Designing a nanobody against ZapA

The target is cell division protein ZapA from an Acidiferrobacteraceae bacterium: MNKEEVKVTILDRQFSVNCKEGEKELLIEAATFLDDKIRIVQEQTKLVGLDRCAIIAALNITNELLALKKAGSVLSSAAERVQSIGERIEDAIQEVETGLSR

The starting nanobody, numbered sequentially rather than by an antibody scheme: QVQLVESGGGLVQAGGTLKLSCAASGSTSGIVSMAWYRQAPGKQRELVASIYLSGTTLYADSVKGRFTISKDNAENTLYLRMNSLKPEDTAVYYCKASAAEDDETEYYWGQGTQVTVSS

The predicted pose of the binder on its target:
Amino acid sequence: MNKEEVKVTILDRQFSVNCKEGEKELLIEAATFLDDKIRIVQEQTKLVGLDRCAIIAALNITNELLALKKAGSVLSSAAERVQSIGERIEDAIQEVETGLSR
Amino acid sequence: QVQLVESGGGLVQAGGTLKLSCAASGSTSGIVSMAWYRQAPGKQRELVASIYLSGTTLYADSVKGRFTISKDNAENTLYLRMNSLKPEDTAVYYCKASAAEDDETEYYWGQGTQVTVSS
């Protein structure tokens, strides 16, 4: 409900950002994670441009996020398929039982 | 204010193992992440591994699979278990804490502990 203002440091620059009350630590943690990821990319690629390293880090984080969302969707779909398979088995059993009693 | 003291460094043969410790004291309730950095002679200080409140960890590619970062929250102590050490791991290892203080991020550094890996 209420908004708070916090300063985060990314690429040795400070940014003032608004966040929900009680979320300052989470936002600072997220900024620290992003900055660390950018520094890892800088060491991996030996690139000279920090702006390019920030873009690559953002792409890596985005790819990880999309992969996580895909994994969650696959689990939900698998649960639905298992339920459907169970219903087909029950129907097949019932058909066999009906055929035997004739 | 946060004070960080590293320990556990030393001389070890290639292929060996070391466990570094970093004890945090003072106003530690605001710490949102802790990390290990290292600096080899003639090189810039580089991130080795970091750990966050969520338990999420990050590792430099050069140490993935060999080093493990962990934290004992009850003792406010950060660890780095280093396995399969190589001569190129020789460096001063520094503990870093990132803390939310007021409306800003504050960084704290230890004095460092020397790790030397002989061939």

All structures and binding outcomes here are computed predictions, and none has been measured.

1. Would L53S/Y107L, in CDR2 and CDR3, be expected to bind more weakly or more strongly than the starting design, our first reference? Result: Probably neither; the predictions are roughly equal. Serine gives up leucine's packing against target E29 but keeps the backbone hydrogen bond to it. Binder Y107 only grazes target T9, and L107 finds no lasting partner. Neither original side chain seems essential, and the reference stays.

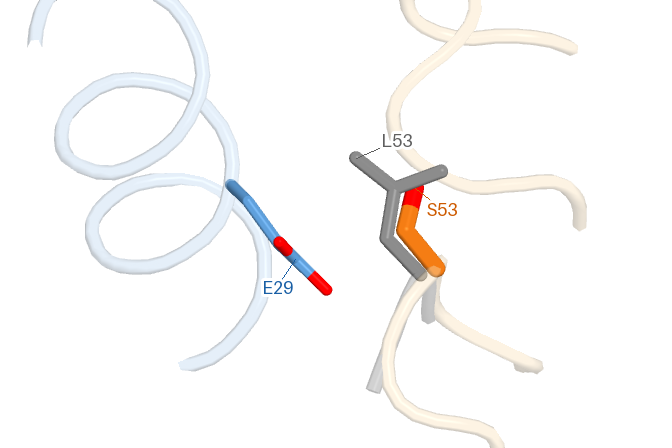
L53S beside target E29, with the old side chain in gray, the new one in orange and target residues in blue. Each close-up shows one of several predicted models, with close polar atoms joined by dashes; the text counts only contacts that most of the models share.

2. Does the CDR2 change Y52F hurt predicted binding? Result: No, it helps. Tyrosine lies against target E29, T32 and F33 and hydrogen-bonds to D36. Phenylalanine, lacking the hydroxyl, loses that bond but rests against all four. Binder S54 also loses its backbone hydrogen bond to E29. The ring's fit on this helical surface apparently matters more than the hydroxyl. This mutant becomes the reference.

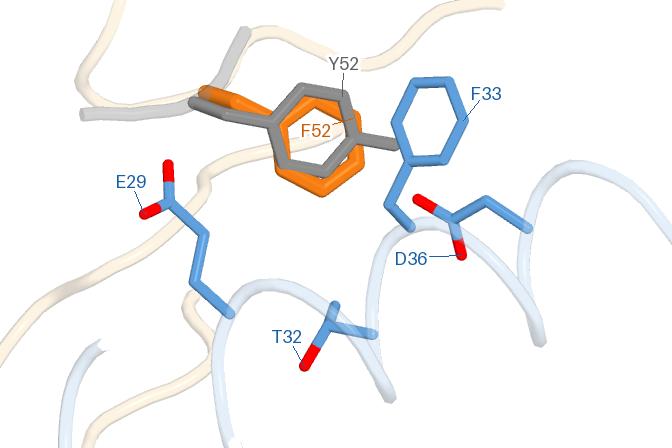
Y52F among target E29, T32, F33 and D36.

3. Does S54R/T105A, in CDR2 and CDR3, loosen the modelled hold on the target? Result: Yes, the predicted hold is greatly reduced. In the reference, binder S54 only brushes target E29, while T105 sits against I28. The mutant cannot be placed reliably, so we have no new contacts to read. Shortening T105 may remove useful packing, but either change could be responsible. We keep the reference.

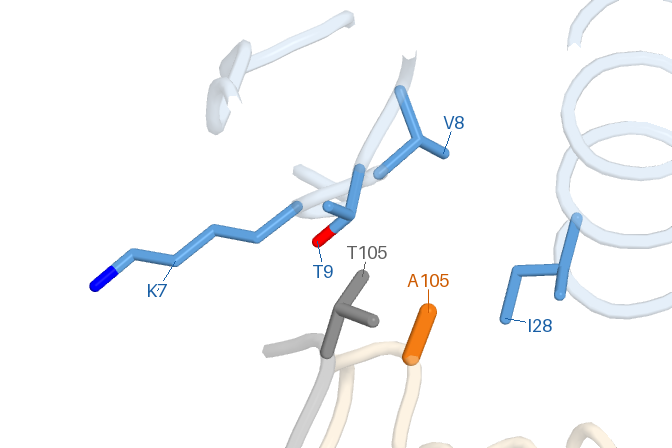
T105A near target K7, V8, T9 and I28.

4. Suppose we claim that the CDR1 mutant S33A is a better predicted binder than the reference. Do you agree? Result: Disagree; it is predicted to bind far worse. Binder S33 makes only glancing contact with target T32, yet removing its hydroxyl leaves no trustworthy model of the complex. The contacts do not explain so large an effect. The reference stands.

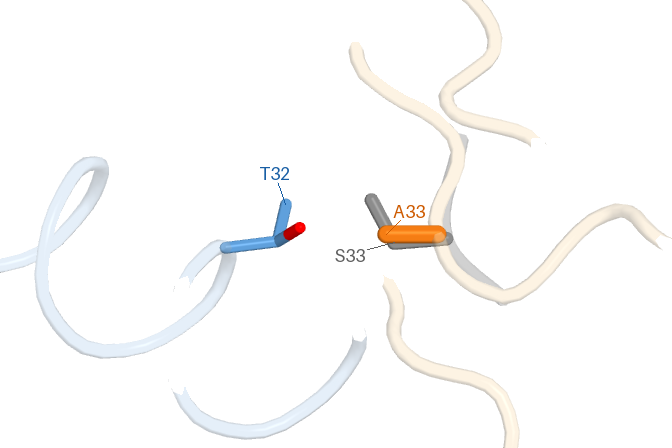
S33A near target T32, with the mutant laid onto the reference's pose.

5. Is S54R/L58D, with both changes in CDR2, a weaker or stronger predicted partner? Result: Much weaker, it appears. Arginine turns a light touch on target E29 into packing, a salt bridge and a backbone hydrogen bond. It also lies against L26 and hydrogen-bonds to its backbone, while binder L53 stops packing against E29. Meanwhile, L58 covered target F33, D36, K37 and I40, and aspartate keeps only K37, with a salt bridge. Trading that broad nonpolar cover for a charge near acidic D36 is the likelier cost. Neither change is kept.

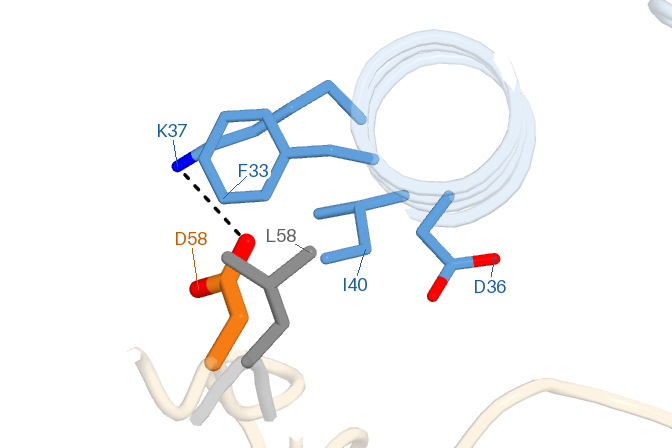
L58D facing target F33, D36, K37 and I40.

6. Does T105Y in CDR3 make the binder less effective in the model? Result: Yes, it is predicted to be far less effective. Tyrosine keeps threonine's contact with target I28 and adds T9, but binder A100 loses I28 and Y107 loses T9. The large ring seems to displace its neighbours where the target's strand meets its helix. The reference is unchanged.

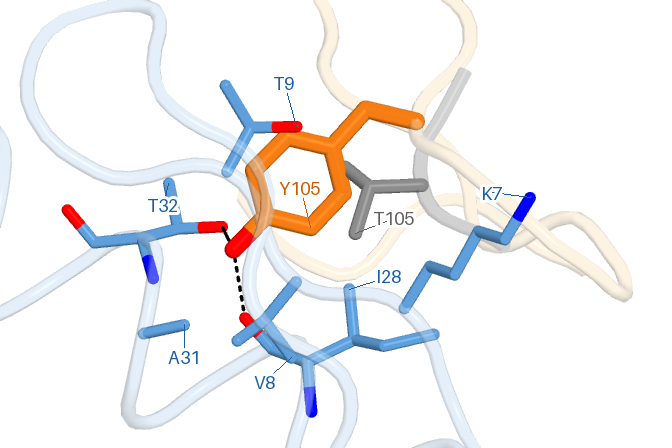
T105Y among target K7, V8, T9, I28, A31 and T32.

7. Would S54R/S98T/E106V, spanning CDR2 and CDR3, be expected to bind more weakly or more strongly than the reference? Result: More strongly, most likely. R54 again engages target L26 and E29, this time with binder L58 intact. Threonine's extra methyl group at 98 firms up a faint contact with target T32, and binder T56 gains F33. Position 106 has no lasting contact before or after. Binder L53 loses its packing against E29, and E104 its salt bridge to K7. The arginine and threonine plausibly both help, though this mutant cannot divide the credit. All three changes enter the reference.

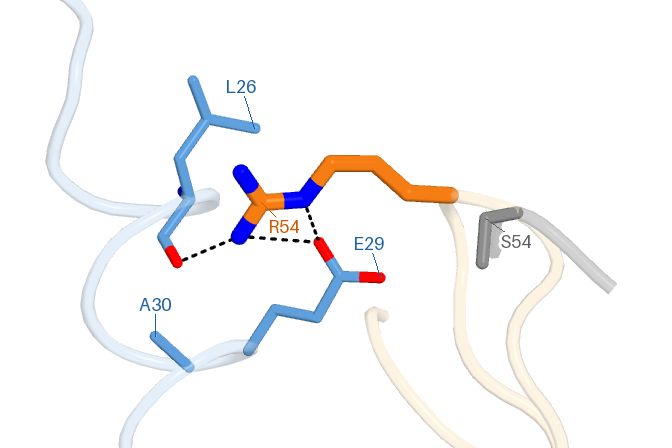
S54R beside target L26, E29 and A30.

8. Does L53F/Y59K, both in CDR2, hurt predicted binding? Result: No, it is essentially neutral. Phenylalanine at 53, like leucine, offers target E29 only a backbone hydrogen bond, and position 59 just skims I40 as either tyrosine or lysine. With so little side-chain contact, these swaps probably have little to alter. We keep the reference.

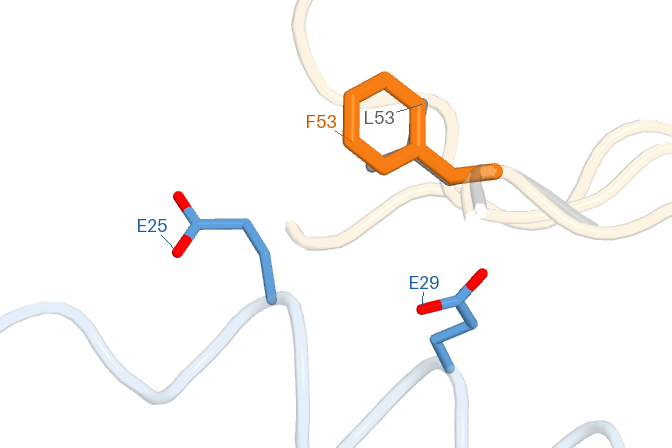
L53F near target E25 and E29.

9. Does L58I/D103Q, in CDR2 and CDR3, loosen the modelled hold? Result: No, the predicted hold is about the same. Isoleucine loses target D36 but still covers F33, K37 and I40. Glutamine gives up aspartate's packing and salt bridge with target K24, while the main chain still hydrogen-bonds to that of K7. Nonpolar cover and backbone pairing both survive, which suggests the salt bridge is dispensable. The reference stays.

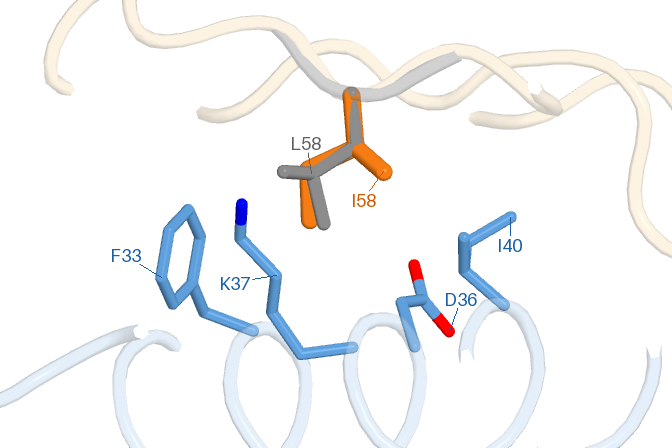
L58I facing target F33, D36, K37 and I40.

10. Is it fair to claim that F52R/A99L, in CDR2 and CDR3, is a better predicted binder? Result: No; it is predicted to bind far worse. Arginine keeps target E29 and F33 but loses the ring's contacts with T32 and D36. Leucine at 99 grazes I28, where alanine had no regular partner. Binder Y37 gains target R39, but V32 loses I28 and R54 lets go of L26. A flexible, charged chain probably cannot replace the flat ring, even among acidic residues, although A99L may share the blame. Neither change is kept.

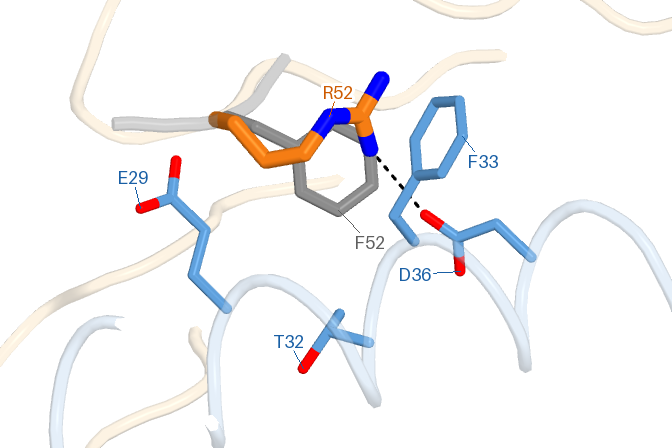
F52R among target E29, T32, F33 and D36.

11. Is S33A/L53R, in CDR1 and CDR2, a weaker or stronger predicted partner? Result: Stronger, it appears. R53 keeps the backbone hydrogen bond to target E29 and adds a salt bridge to E25, so neighbouring arginines now meet two glutamates a helical turn apart. Alanine at 33 only brushes target T32, as serine did. The salt bridge is the likelier source of the gain, but L53R is not tested alone, and the contacts do not show why S33A is tolerated here after faring so badly in mutant 4. This becomes the reference.

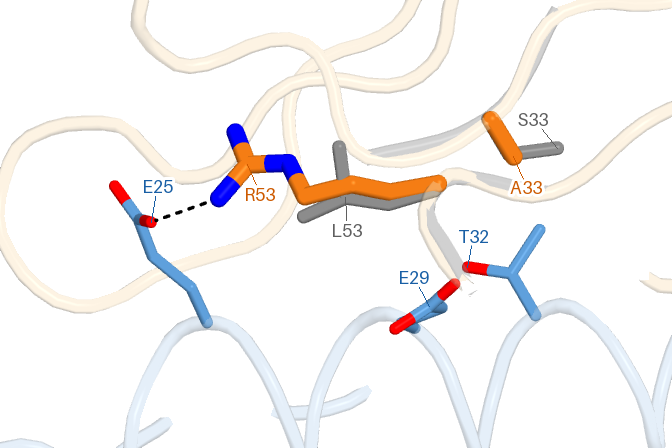
L53R and S33A near target E25, E29 and T32.

12. Does returning to serine in CDR3 with T98S make the binder less effective in the model? Result: Yes, it is predicted to be less effective. Without the methyl group, position 98 hardly reaches target T32, and binder T105 loses contact with T9. This single change supports threonine's part in the gain of mutant 7, probably through filling a small gap. T98 stays.

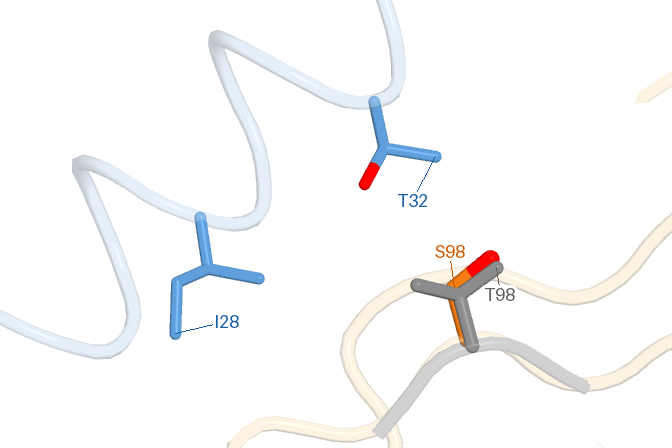
T98S near target I28 and T32.

13. Would S50Y/A100G, in CDR2 and CDR3, be expected to bind more weakly or more strongly? Result: Far more weakly, most likely. In the reference, binder S50 hydrogen-bonds to target D36, and A100 nestles against E25 and I28. The mutant has no dependable placement. Tyrosine may be too large for the serine's space, while glycine removes a methyl group and may loosen the loop. The reference stands.

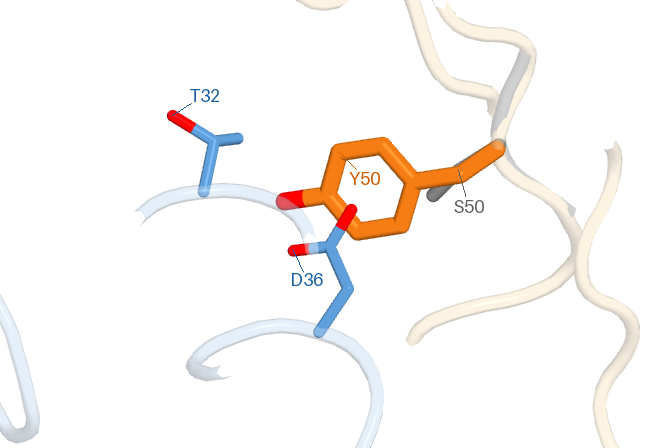
S50Y near target T32 and D36, with the mutant laid onto the reference's pose.

14. Does S50Y/T105A, again in CDR2 and CDR3, hurt predicted binding? Result: Yes, predicted binding suffers badly, and again no reliable complex emerges. Besides the S50 bond to target D36, this pair puts much at stake at binder T105. In the current reference, it touches T9 and I28 and hydrogen-bonds to the backbone of K7 through both main chain and hydroxyl. Alanine has no hydroxyl to offer. Both changes have appeared in poor mutants, but neither alone. We keep the reference.

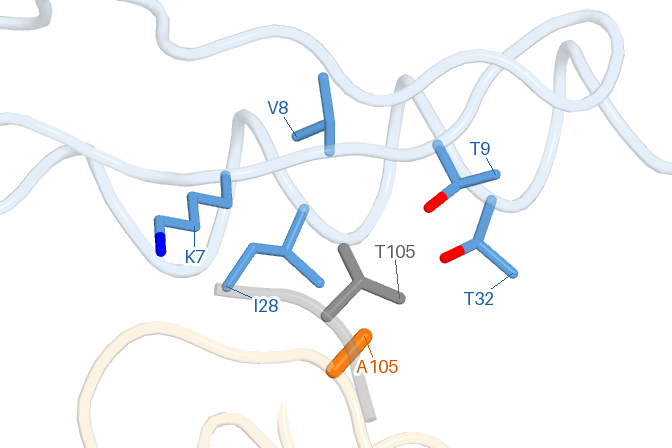
T105A near target K7, V8, T9, I28 and T32.

15. Does V32A/D103S/T105I, in CDR1 and CDR3, loosen the modelled hold? Result: Yes, the predicted hold is much reduced. Binder V32 rested against target E25, I28 and E29, whereas alanine only skims the last two, and A100 also loses E25. Serine at 103 keeps the backbone pairing with K7 and swaps the K24 salt bridge for a hydrogen bond. Isoleucine at 105 adds V8 to T9 and I28 but loses both hydrogen bonds to K7. Since mutant 9 tolerates losing the salt bridge, V32A and T105I are the likelier causes. None is kept.

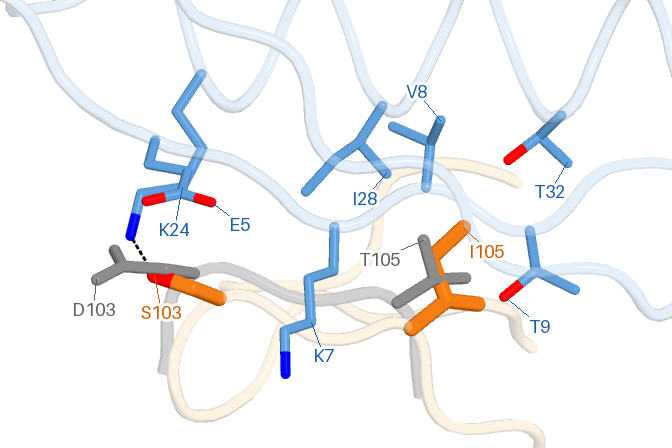
T105I and D103S near target K7, V8, T9, K24 and I28.

16. Would you agree that V32H/T105W, in CDR1 and CDR3, is a better predicted binder? Result: Disagree; it is predicted to bind far worse. The complex cannot be modelled with confidence. Both original side chains are compact and touch target I28, so two rings may crowd that spot, and tryptophan lacks the hydroxyl that bonds to K7. The reference is unchanged.

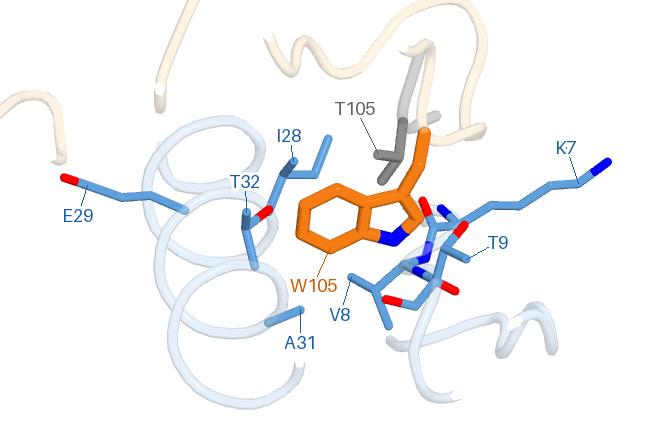
T105W near target K7, V8, T9 and I28, with the mutant laid onto the reference's pose.

17. Is A100I/D103N/Y107D, all in CDR3, a weaker or stronger predicted partner? Result: Much weaker, it appears, with no convincing placement. Isoleucine may overfill alanine's spot against target E25 and I28. Asparagine cannot form the K24 salt bridge, and aspartate at 107 puts a negative charge where tyrosine grazed T9 and acidic D35. We cannot separate these possibilities, and the reference stays.

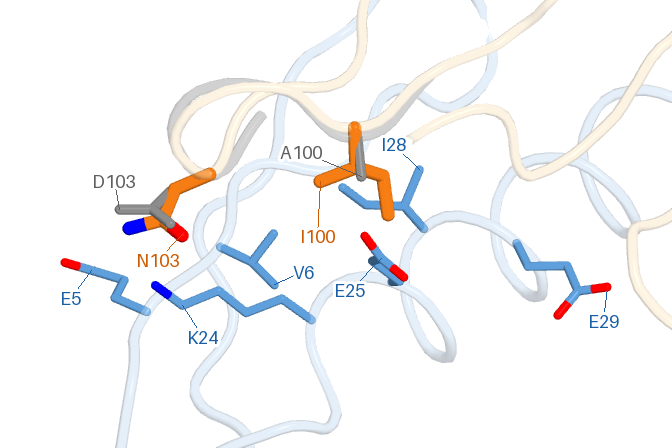
D103N and A100I near target K24, E25 and I28, with the mutant laid onto the reference's pose.

18. Does L58G/Y59K/T105V, in CDR2 and CDR3, make the binder less effective in the model? Result: Yes, it is predicted to be far less effective. Glycine abandons target F33, D36, K37 and I40, while position 59 still just skims I40. Valine has threonine's shape without its hydroxyl, and it keeps I28 but loses T9 and both K7 hydrogen bonds. Binder A33 settles against target T32, and D103 loses its packing against K24. The losses at 58 and 105 probably dominate. None of these changes is kept.

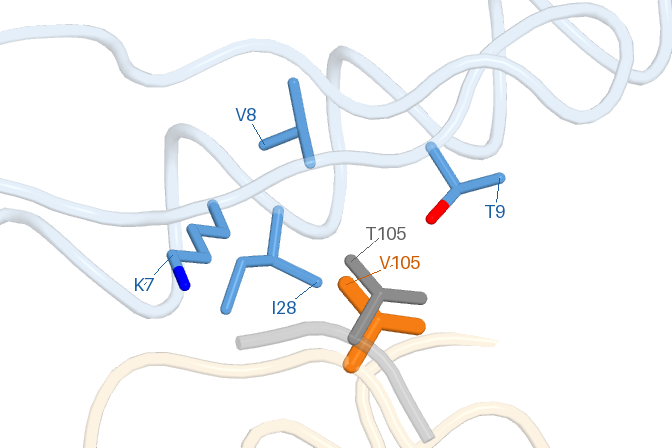
T105V near target K7, V8, T9 and I28.

The best design overall is mutant 11, which carries S33A/Y52F/L53R/S54R/S98T/E106V. It has a confidently modelled interface and is predicted to bind far better than the start.

Its sequence is: QVQLVESGGGLVQAGGTLKLSCAASGSTSGIVAMAWYRQAPGKQRELVASIFRRGTTLYADSVKGRFTISKDNAENTLYLRMNSLKPEDTAVYYCKATAAEDDETVYYWGQGTQVTVSS

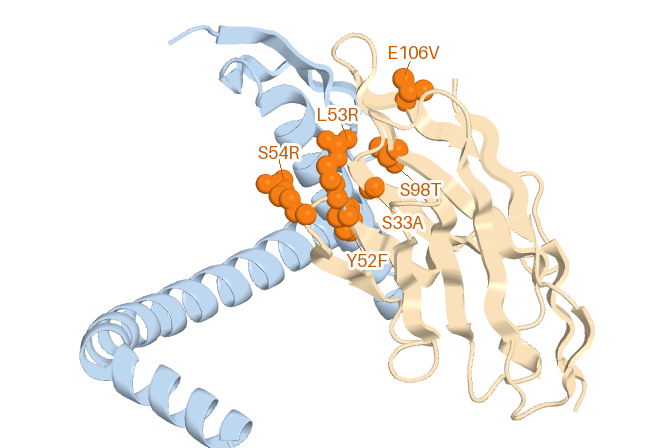
The final complex, with the target in pale blue, the binder in pale orange and side chains that differ from the start as orange spheres.

So what does ZapA want from a binder? Along the target's helical face, the predictions favor phenylalanine at binder position 52 against E29, T32, F33 and D36, and leucine or isoleucine at 58 over F33, K37 and I40. They favor arginines at 53 and 54 to meet target E25 and E29, and threonine at 98 against T32. The best design also keeps compact V32 and A100 against target I28, and small, polar S50 bonded to D36. Its framework adds L47 against target D36 and I40, and D61 bonded to Q44.

At the target's strand, the predictions favor backbone pairing with K7 through binder positions 103 and 105. The side chain at 103 has some freedom, but every mutant that replaces T105 is predicted to bind far worse, although only tyrosine is tried alone. The changes to avoid appear to be arginine at 52, aspartate or glycine at 58, any replacement of T105, and resizing at 32, 50 or 100. Most of those warnings come from combined changes, and S33A shows that the same change can fare very differently in different company.